A nanobody against a Nocardia RelE/ParE family toxin

The site on this toxin posed a problem of mixed chemistry. Its helices carried acidic and basic side chains close to leucines and a tyrosine, and beside them ran a short strand. A binder had to cover greasy surface without stranding charges or polar backbone groups away from water.

The target was a type II toxin-antitoxin system toxin from Nocardia, or possibly one domain of it: MRDTTAAKLVQFVGRPLDELRDFPAEAKDEAGHHIYLAQLGDTPPGSKAMPDIGRGVREIRIAENDGWFRVLYIAELKGRVWVLHCFQKKSNQIPKTAKDMGIKRYKLAVDEAKEL

The starting design was a nanobody of 126 residues: QVQLVESGGGLVQAGGSLRLSCAVSGRTSSSYAVGWFRQAPGKEREFVATISWNRGYTLYADSVKGRFTISRDTAKNMVFLQMNSLKIEDTALYYCAVSDVFAINSTNLLDGVDYWGQGTQVTVSS

Here is the predicted structure of the unmutated complex.
């Protein structure tokens, strides 16, 4: 139980909260757990660094219900975790559209962070 | 249909304690979080605490950390907020809230809430 630890706030940049809600129940639960670990300052198991998207960006990787689910996030920016994009993929490679969305929202997150 | 019923509010002296309860019904999945928010007169509704239903992970607003404890009873579908060392500034209408997304703790938390209770009043007197 880590209930005495102050977890970083999480911000959802654009629509990734809606995207996360669209995950199947088991994938959504596992994604929430990994985001919580990131909020505690841990590196979620099996996550992957994504420097092509932006500084400090990582990809949470979930295999549930015969599907591959991903969450792109910034591990640390102004003391917060920033969720950029939640999506399902059909191959091992991140789709170009998902990568482009991550880059776009990374820039938005950096701009929003300047006002903190 | 999800329904949330808060109880346990009331009048209490500063330094005192109060325990809020939220009965959660209508859920068929364990993949959700239950939280408490509060709204003082003239202020925006603000996050207080949240607990994930399935895993029991908790998060607290800085203003209540160390004084408030959120917990759940999975057998009774109940969530509790134990409020100790109450201060006058804790006076507010307290809302139970449910989200299908575990990570309800951000400046955008209100956008993440799927269902709200009607609220229970907590009034702290000097």
């Amino acid at each position: 139980m880590r209930d005495t630890t102050a977890a970083k706030l999480v911000q959802f940049v654009g629509r990734p909260l809606d995207e996360l809600r669209d995950f199947p129940a088991e994938a959504k639960d596992e994604a929430g757990h990994h985001i919580y670990l990131a909020q505690l300052g841990d590196t979620p198991p099996g996550s992957k660094a994504m420097p092509d998207i932006g500084r400090g960006v990582r990809e949470i990787r979930i295999a549930e219900n015969d599907g591959w689910f991903r969450v792109l996030y910034i591990a640390e920016l102004k003391g917060r975790v920033w969720v950029l994009h939640c999506f399902q993929k059909k191959s091992n490679q991140i789709p170009k559209t998902a990568k482009d969305m991550g880059i776009k929202r990374y820039k938005l997150a950096v701009d929003e962070a300047k006002e903190l | 249909q999800v329904q949330l019923v808060e109880s346990g509010g009331g009048l209490v002296q500063a330094g005192g304690s109060l325990r809020l309860s939220c009965a959660v019904s209508g859920r068929t999945s364990s993949s959700y979080a239950v939280g408490w928010f509060r709204q003082a007169p003239g202020k925006e509704r603000e996050f207080v605490a949240t607990i994930s239903w399935n895993r029991g992970y908790t998060l607290y607003a800085d203003s209540v950390k160390g004084r408030f404890t959120i917990s759940r009873d999975t057998a009774k579908n109940m969530v509790f907020l134990q409020m100790n060392s109450l201060k006058i500034e804790d006076t507010a209408l307290y809302y139970c809230a449910v989200s299908d997304v575990f990570a309800i703790n951000s400046t955008n938390l209100l956008d993440g809430v799927d269902y709200w209770g009607q609220g229970t009043q907590v009034t702290v007197s000097s």

Residues are numbered sequentially along each chain, not by an antibody scheme. All structures and binding effects here were predicted by computation rather than measured in a laboratory.

At the outset, the nanobody's CDR2 lay against target D29, E30, H33 and Y36, while its CDR3 reached target V10, L17, L20, R21, K28 and Y36. Every change was made to the nanobody, each time on the working design, meaning the best so far.

1. The first variant combined R55N and G56L in CDR2 with F102G in CDR3. R55 had formed salt bridges with target D29 and E30 and rested on H33, G56 had no steady partner, and F102 lay against target Y36. Swapping these in was predicted to leave a weaker binder, and they were dropped. No reliable pose emerged. Losing either the charge or the aromatic ring could have been responsible.

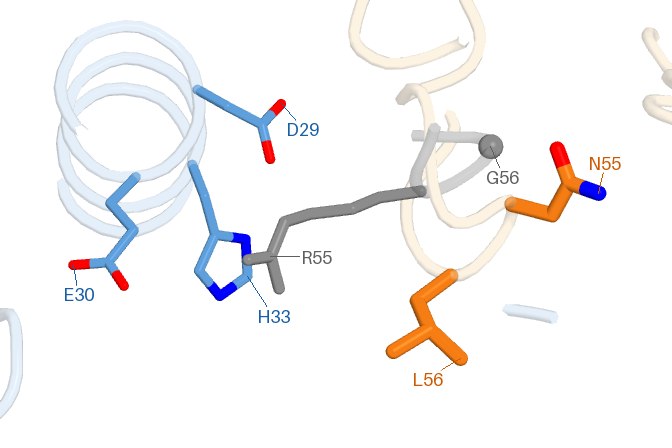
R55N and G56L near target D29, E30 and H33, with old side chains gray, new ones orange and target residues blue. Each close-up shows one of several predicted models, with close polar atoms joined by dashes; the description keeps to bonds found in a majority of the models.

2. R55N came next with V101F and F102N. In CDR3, V101 had nestled against target L17, L20 and K28, next to the ring of F102 on Y36. With these changes, predicted engagement was impaired, and the starting design stayed. The binder could not be placed with confidence. Crowding at 101 was conceivable, but inseparable from the other losses.

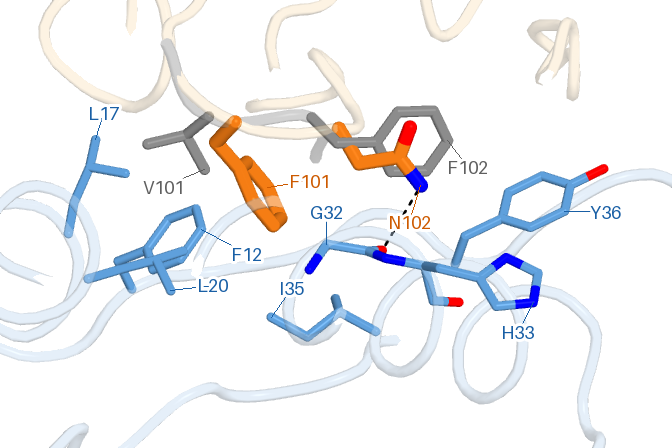
V101F and F102N among target L17, L20, H33 and Y36.

3. R55S was paired with D114N in CDR3, where the aspartate had formed a salt bridge with target R21. Relative to the working design, the pair was likely detrimental to binding and was discarded. The pose was uncertain. Both changes neutralized a charge that had faced an opposite one, a plausible cost.

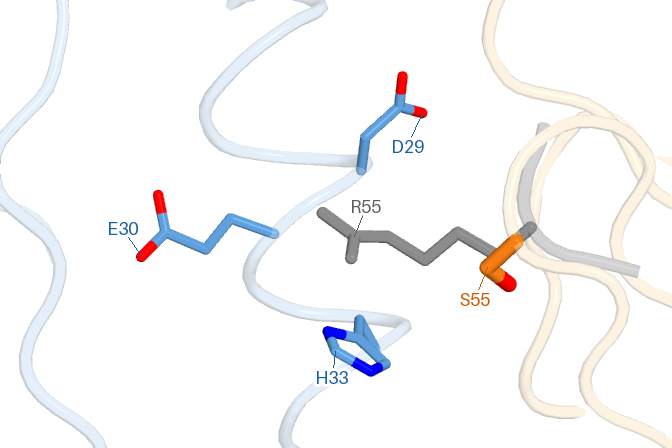
R55S beside target D29, E30 and H33.

4. R55Q alone replaced the arginine facing target D29, E30 and H33. The swap gave a weaker predicted binder and was not kept. Again no dependable pose appeared, this time through a single change. Glutamine is long and polar but neutral, which suggested that this acidic patch needed arginine's charge or its extra reach.

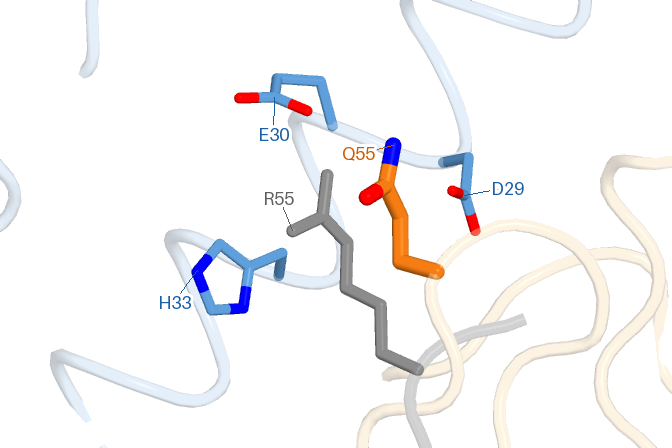
R55Q facing target D29, E30 and H33.

5. S106I and T107H altered CDR3 near the target's strand. S106 had grazed target L9 and V10, and T107 had grazed V10, Q11 and R80. Engagement was expected to be preserved, so the working design stood. H107 made a main-chain hydrogen bond with V10, packed against Q11 and R80, and hydrogen-bonded to R80, while I106 only brushed V10 and F12. The pose shifted, and binder K65 and D100 lost their packing on target A6 and K28, perhaps cancelling the gains.

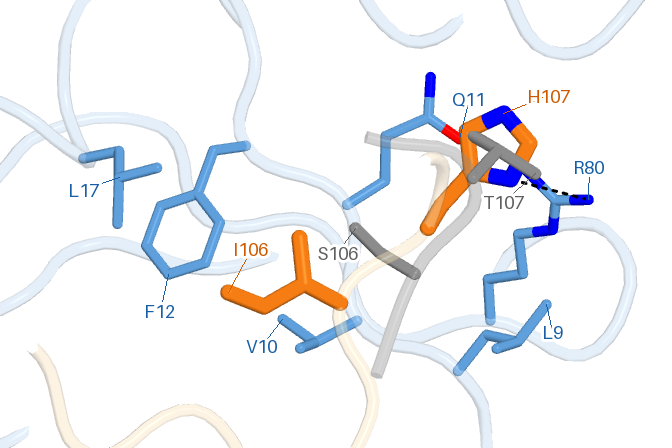
S106I and T107H along target L9, V10, Q11, F12 and R80.

6. R55Y, F102T and D111M were tried together. Besides the arginine at the acidic patch and the ring on target Y36, they replaced a CDR3 aspartate that skimmed target L17 and R21. The set was judged likely to harm binding and was set aside. With no trustworthy pose, the cause was unclear, although tyrosine could not have supplied the arginine's salt bridges.

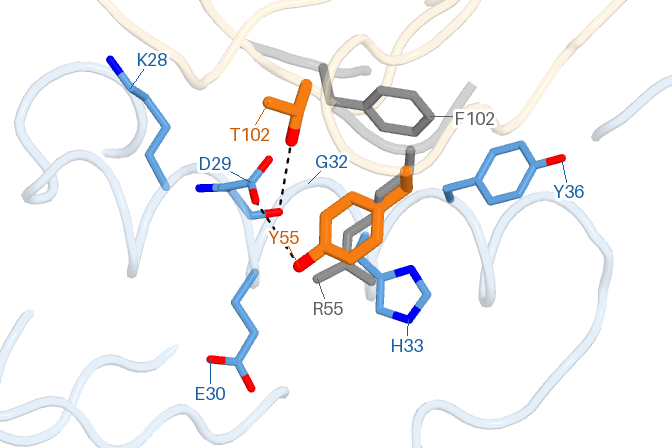
R55Y and F102T near target D29, E30, H33 and Y36.

7. S31Q in CDR1 joined R55N and T107Y. S31 had lightly touched target A25, K28 and D29, R55 held the acidic patch, and T107 sat loosely by the strand. The result was a weaker predicted binder, without a convincing pose, and it was dropped. Losing the arginine may have sufficed, so little was learned about the other changes.

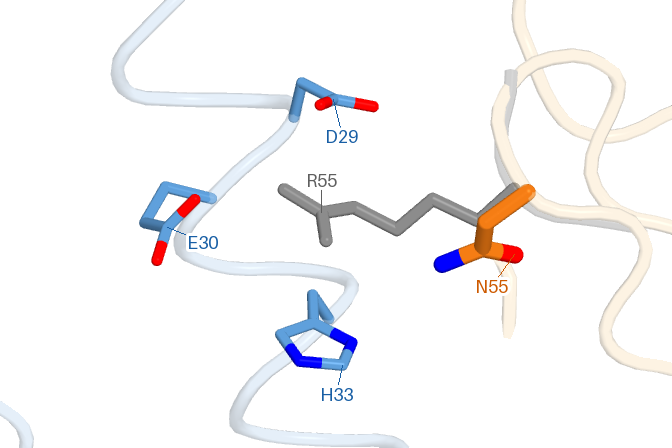
R55N by target D29, E30 and H33, with the variant laid onto the earlier design's pose.

8. Y57S in CDR2 was combined with T107V. Y57 had hydrogen-bonded to target H33 and packed on H33 and Y36, whereas T107 had only fleeting contacts. Predicted engagement was enhanced, and this became the working design. S57 still touched Y36, V107 packed against target L9, Q11 and R80, and framework K65 reached target T4. Valine trades threonine's hydroxyl for a methyl, which may have suited that surface, but neither change was tested alone.

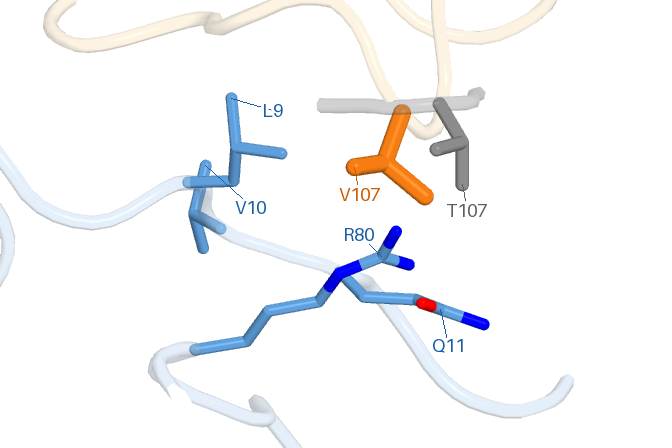
T107V against target L9, V10, Q11 and R80.

9. R55H, S57M and N105L followed. R55 now paired with target D29 and leaned on H33, S57 touched Y36, and N105 in CDR3 skirted target A7 through V10 and Q39. The combination was likely detrimental to binding and was not adopted. M57 packed on H33 and Y36, and L105 gained a backbone bond to V10 and contact with Q39. However, H55 offered D29 only a hydrogen bond, and binder F102 left Y36. Those losses probably outweighed the additions.

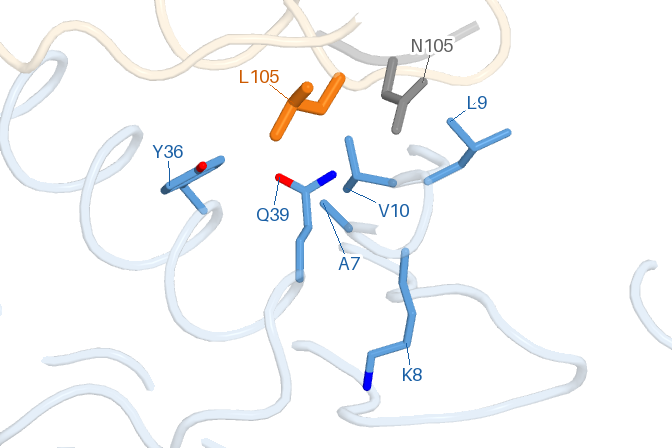
N105L near target A7 through V10, Y36 and Q39.

10. Y32K changed a CDR1 residue with no lasting target contact. Swapping it in was predicted to leave an equally good binder, and it was not retained. The lysine just brushed target A25 and D29, apparently without forming a salt bridge. Binder L59 and K65 also slipped off target A7 and T4.

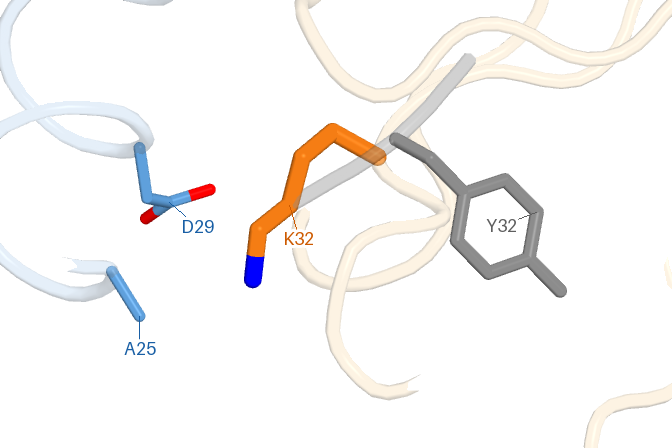
Y32K near target A25 and D29.

11. N54Y and T58Y in CDR2 came with V107N. N54 had grazed target D29, T58 had grazed Y36, and V107 was seated on L9, Q11 and R80. Modelled engagement was severely impaired, and the variant was rejected. No credible pose remained. A polar amide may have fitted the valine's place poorly, or the added rings may have crowded CDR2.

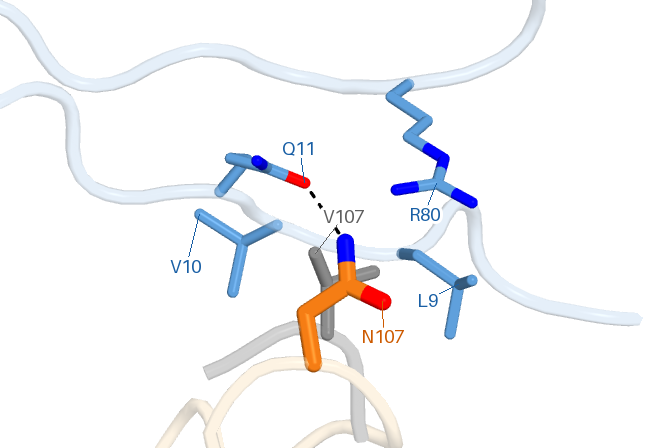
V107N beside target L9, V10, Q11 and R80.

12. N105F alone replaced the asparagine lying loosely along target A7 through V10 and Q39. It was likely neutral for binding, and the working design was unchanged. The ring made only glancing contact with L9, so it presumably buried too little surface to matter.

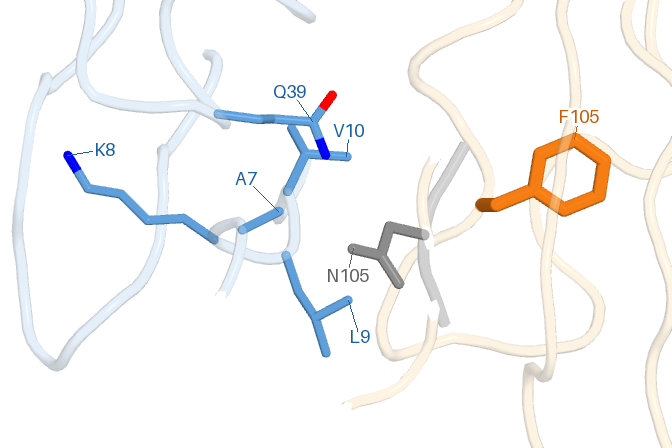
N105F alongside target A7 through V10 and Q39.

13. L59N in CDR2 was paired with F102Y. Both original residues had packed on target Y36, and L59 also on A7. The swap gave a far weaker predicted binder, with no settled pose, and was abandoned. Each change put a polar group into a nonpolar contact, possibly without a partner to repay the loss of water.

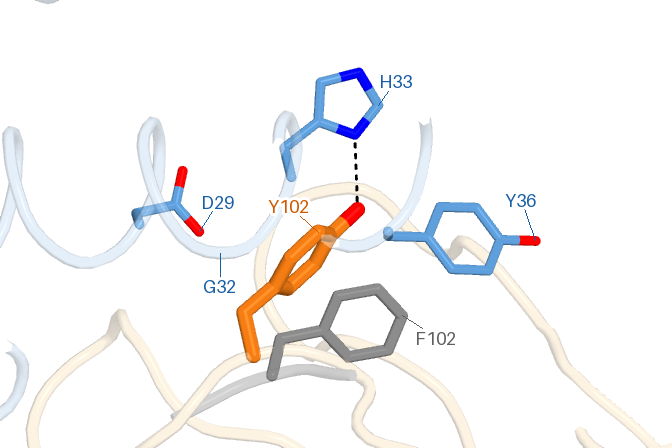
F102Y among target D29, G32, H33 and Y36.

14. N54Y returned with D114T, replacing a light touch on target D29 and the salt bridge to R21. Engagement was predicted to suffer, and neither was kept. Y54 packed on target E26 and D29, but T114 found no steady partner. The pose shifted: binder F102 moved from Y36 to L17, L20 and R21, V101 left L20, and D100 lost its salt bridge to K28. The missing charge or the new ring could have displaced CDR3.

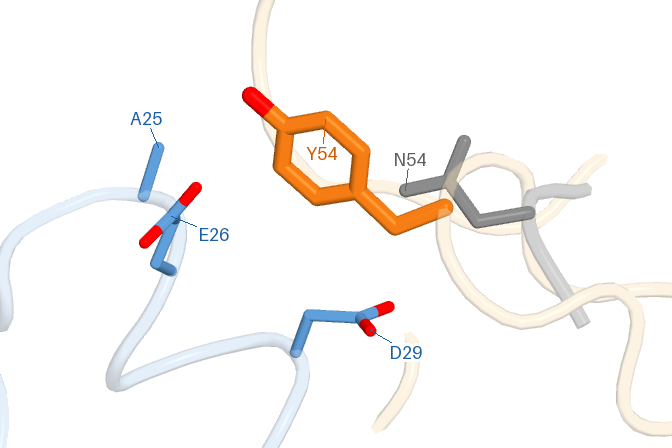
N54Y near target A25, E26 and D29.

15. S30I in CDR1 accompanied N54Y and T58M. S30 had no regular contact, while N54 and T58 sat at the fringes of target D29 and Y36. The set was likely very detrimental to binding and was discarded. Its placement was unresolved. Both variants that enlarged 54 and 58 together had lost their pose, hinting at limited room around CDR2.

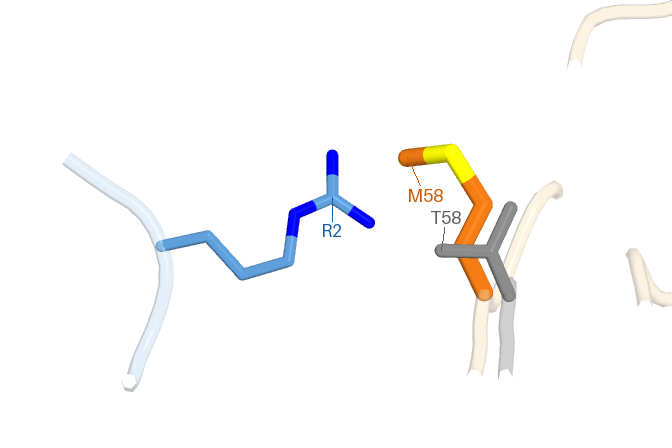
T58M shown with target R2.

16. G112I added a side chain in CDR3 where glycine had made only a backbone hydrogen bond to target R21. It produced a far stronger predicted binder and became the working design. I112 kept that bond and packed against target F12 and L17, while binder S106 gained a hydrogen bond to the backbone of V10. The isoleucine apparently covered a hydrophobic patch that glycine had left open, and may have steadied the loop against the strand.

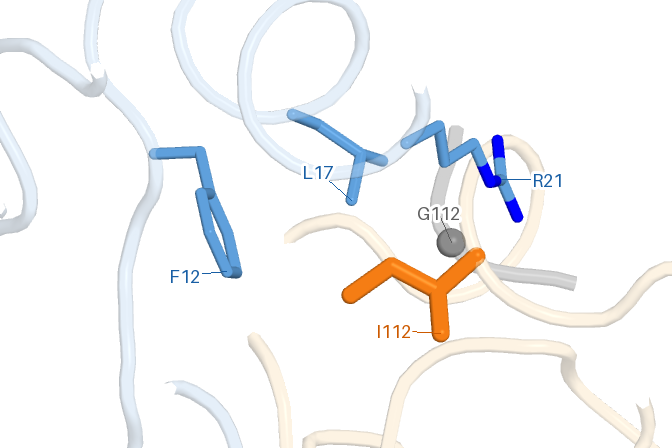
G112I beside target F12, L17 and R21.

17. Y32K and N105F were revisited with L109A in CDR3. By now Y32 packed on target A25, K28 and D29 and bonded to the A25 backbone. N105 used its main chain to bond with V10 and Q39, and L109 had no stable contact. Predicted engagement was enhanced, and all three were carried forward. F105 kept those bonds and packed along target A7, K8 and L9, K32 touched D29, and A109 remained free. Binder L59 moved from A7 to L40, and V101 left L17. Y32K and N105F had each been neutral earlier, so the gain may have depended on I112, on L109A or on the combination.

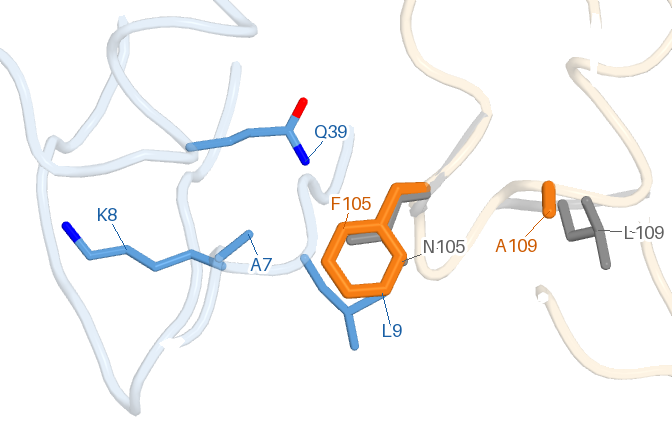
N105F and L109A with target A7, K8, L9 and Q39.

18. K32N, S106I and N108S came together. K32 rested on target D29, while S106 and N108 in CDR3 packed on V10 and F12 respectively and hydrogen-bonded to their backbones. The changes were likely highly detrimental to binding and were rejected. N32 still touched D29, but I106 merely packed on L9 and S108 lost contact. Binder T58, L59 and F102 also lost contacts with target Y36, L40 and G32. Breaking the strand bonds was the likeliest cause. S106I had been tolerated in variant 5, before the serine had such a bond to lose.

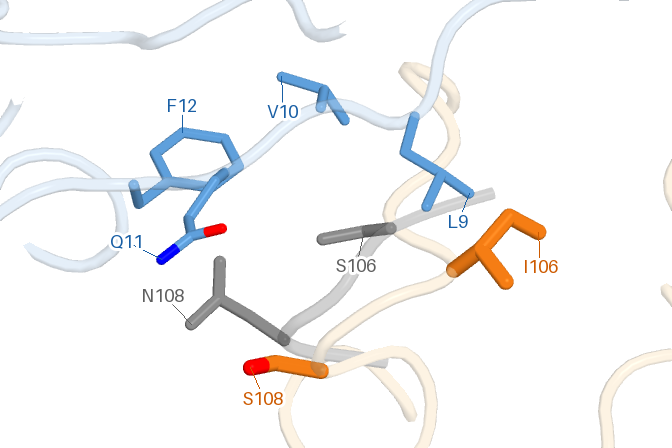
S106I and N108S along target L9, V10, Q11 and F12.

The best design was variant 17, carrying Y32K, Y57S, N105F, T107V, L109A and G112I. Its interface was modelled with confidence, and it was predicted to bind far better than the start.

Its sequence was: QVQLVESGGGLVQAGGSLRLSCAVSGRTSSSKAVGWFRQAPGKEREFVATISWNRGSTLYADSVKGRFTISRDTAKNMVFLQMNSLKIEDTALYYCAVSDVFAIFSVNALDIVDYWGQGTQVTVSS

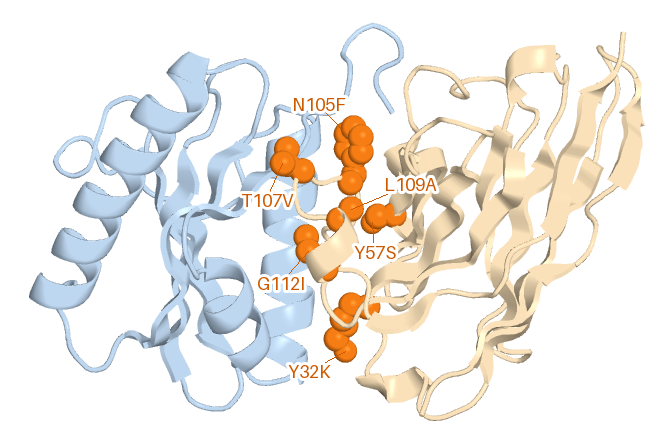
The whole final complex, with the target pale blue, the binder pale orange and side chains that differ from the start as orange spheres.

The predictions favored a binder that matched each part of this site. At the charged positions, they favored R55 opposite target D29, D114 opposite R21, and D100 between R21 and K28. On the nonpolar surface, the clearest gain came from a branched hydrophobic residue at 112 covering target F12 and L17, with V101 on L20 and F102 and L59 on Y36 completing the packing. Along the strand, the preferred design used polar S106 and N108 to bond with the target backbone, and F105 and V107 to pack around L9.

The predictions argued most firmly against replacing R55, since every substitution tried there fared worse. On evidence from combined changes only, they also disfavored neutralizing D114, putting polar groups at 59 or 102, enlarging 54 and 58 together, and removing the side chains that bonded to the strand.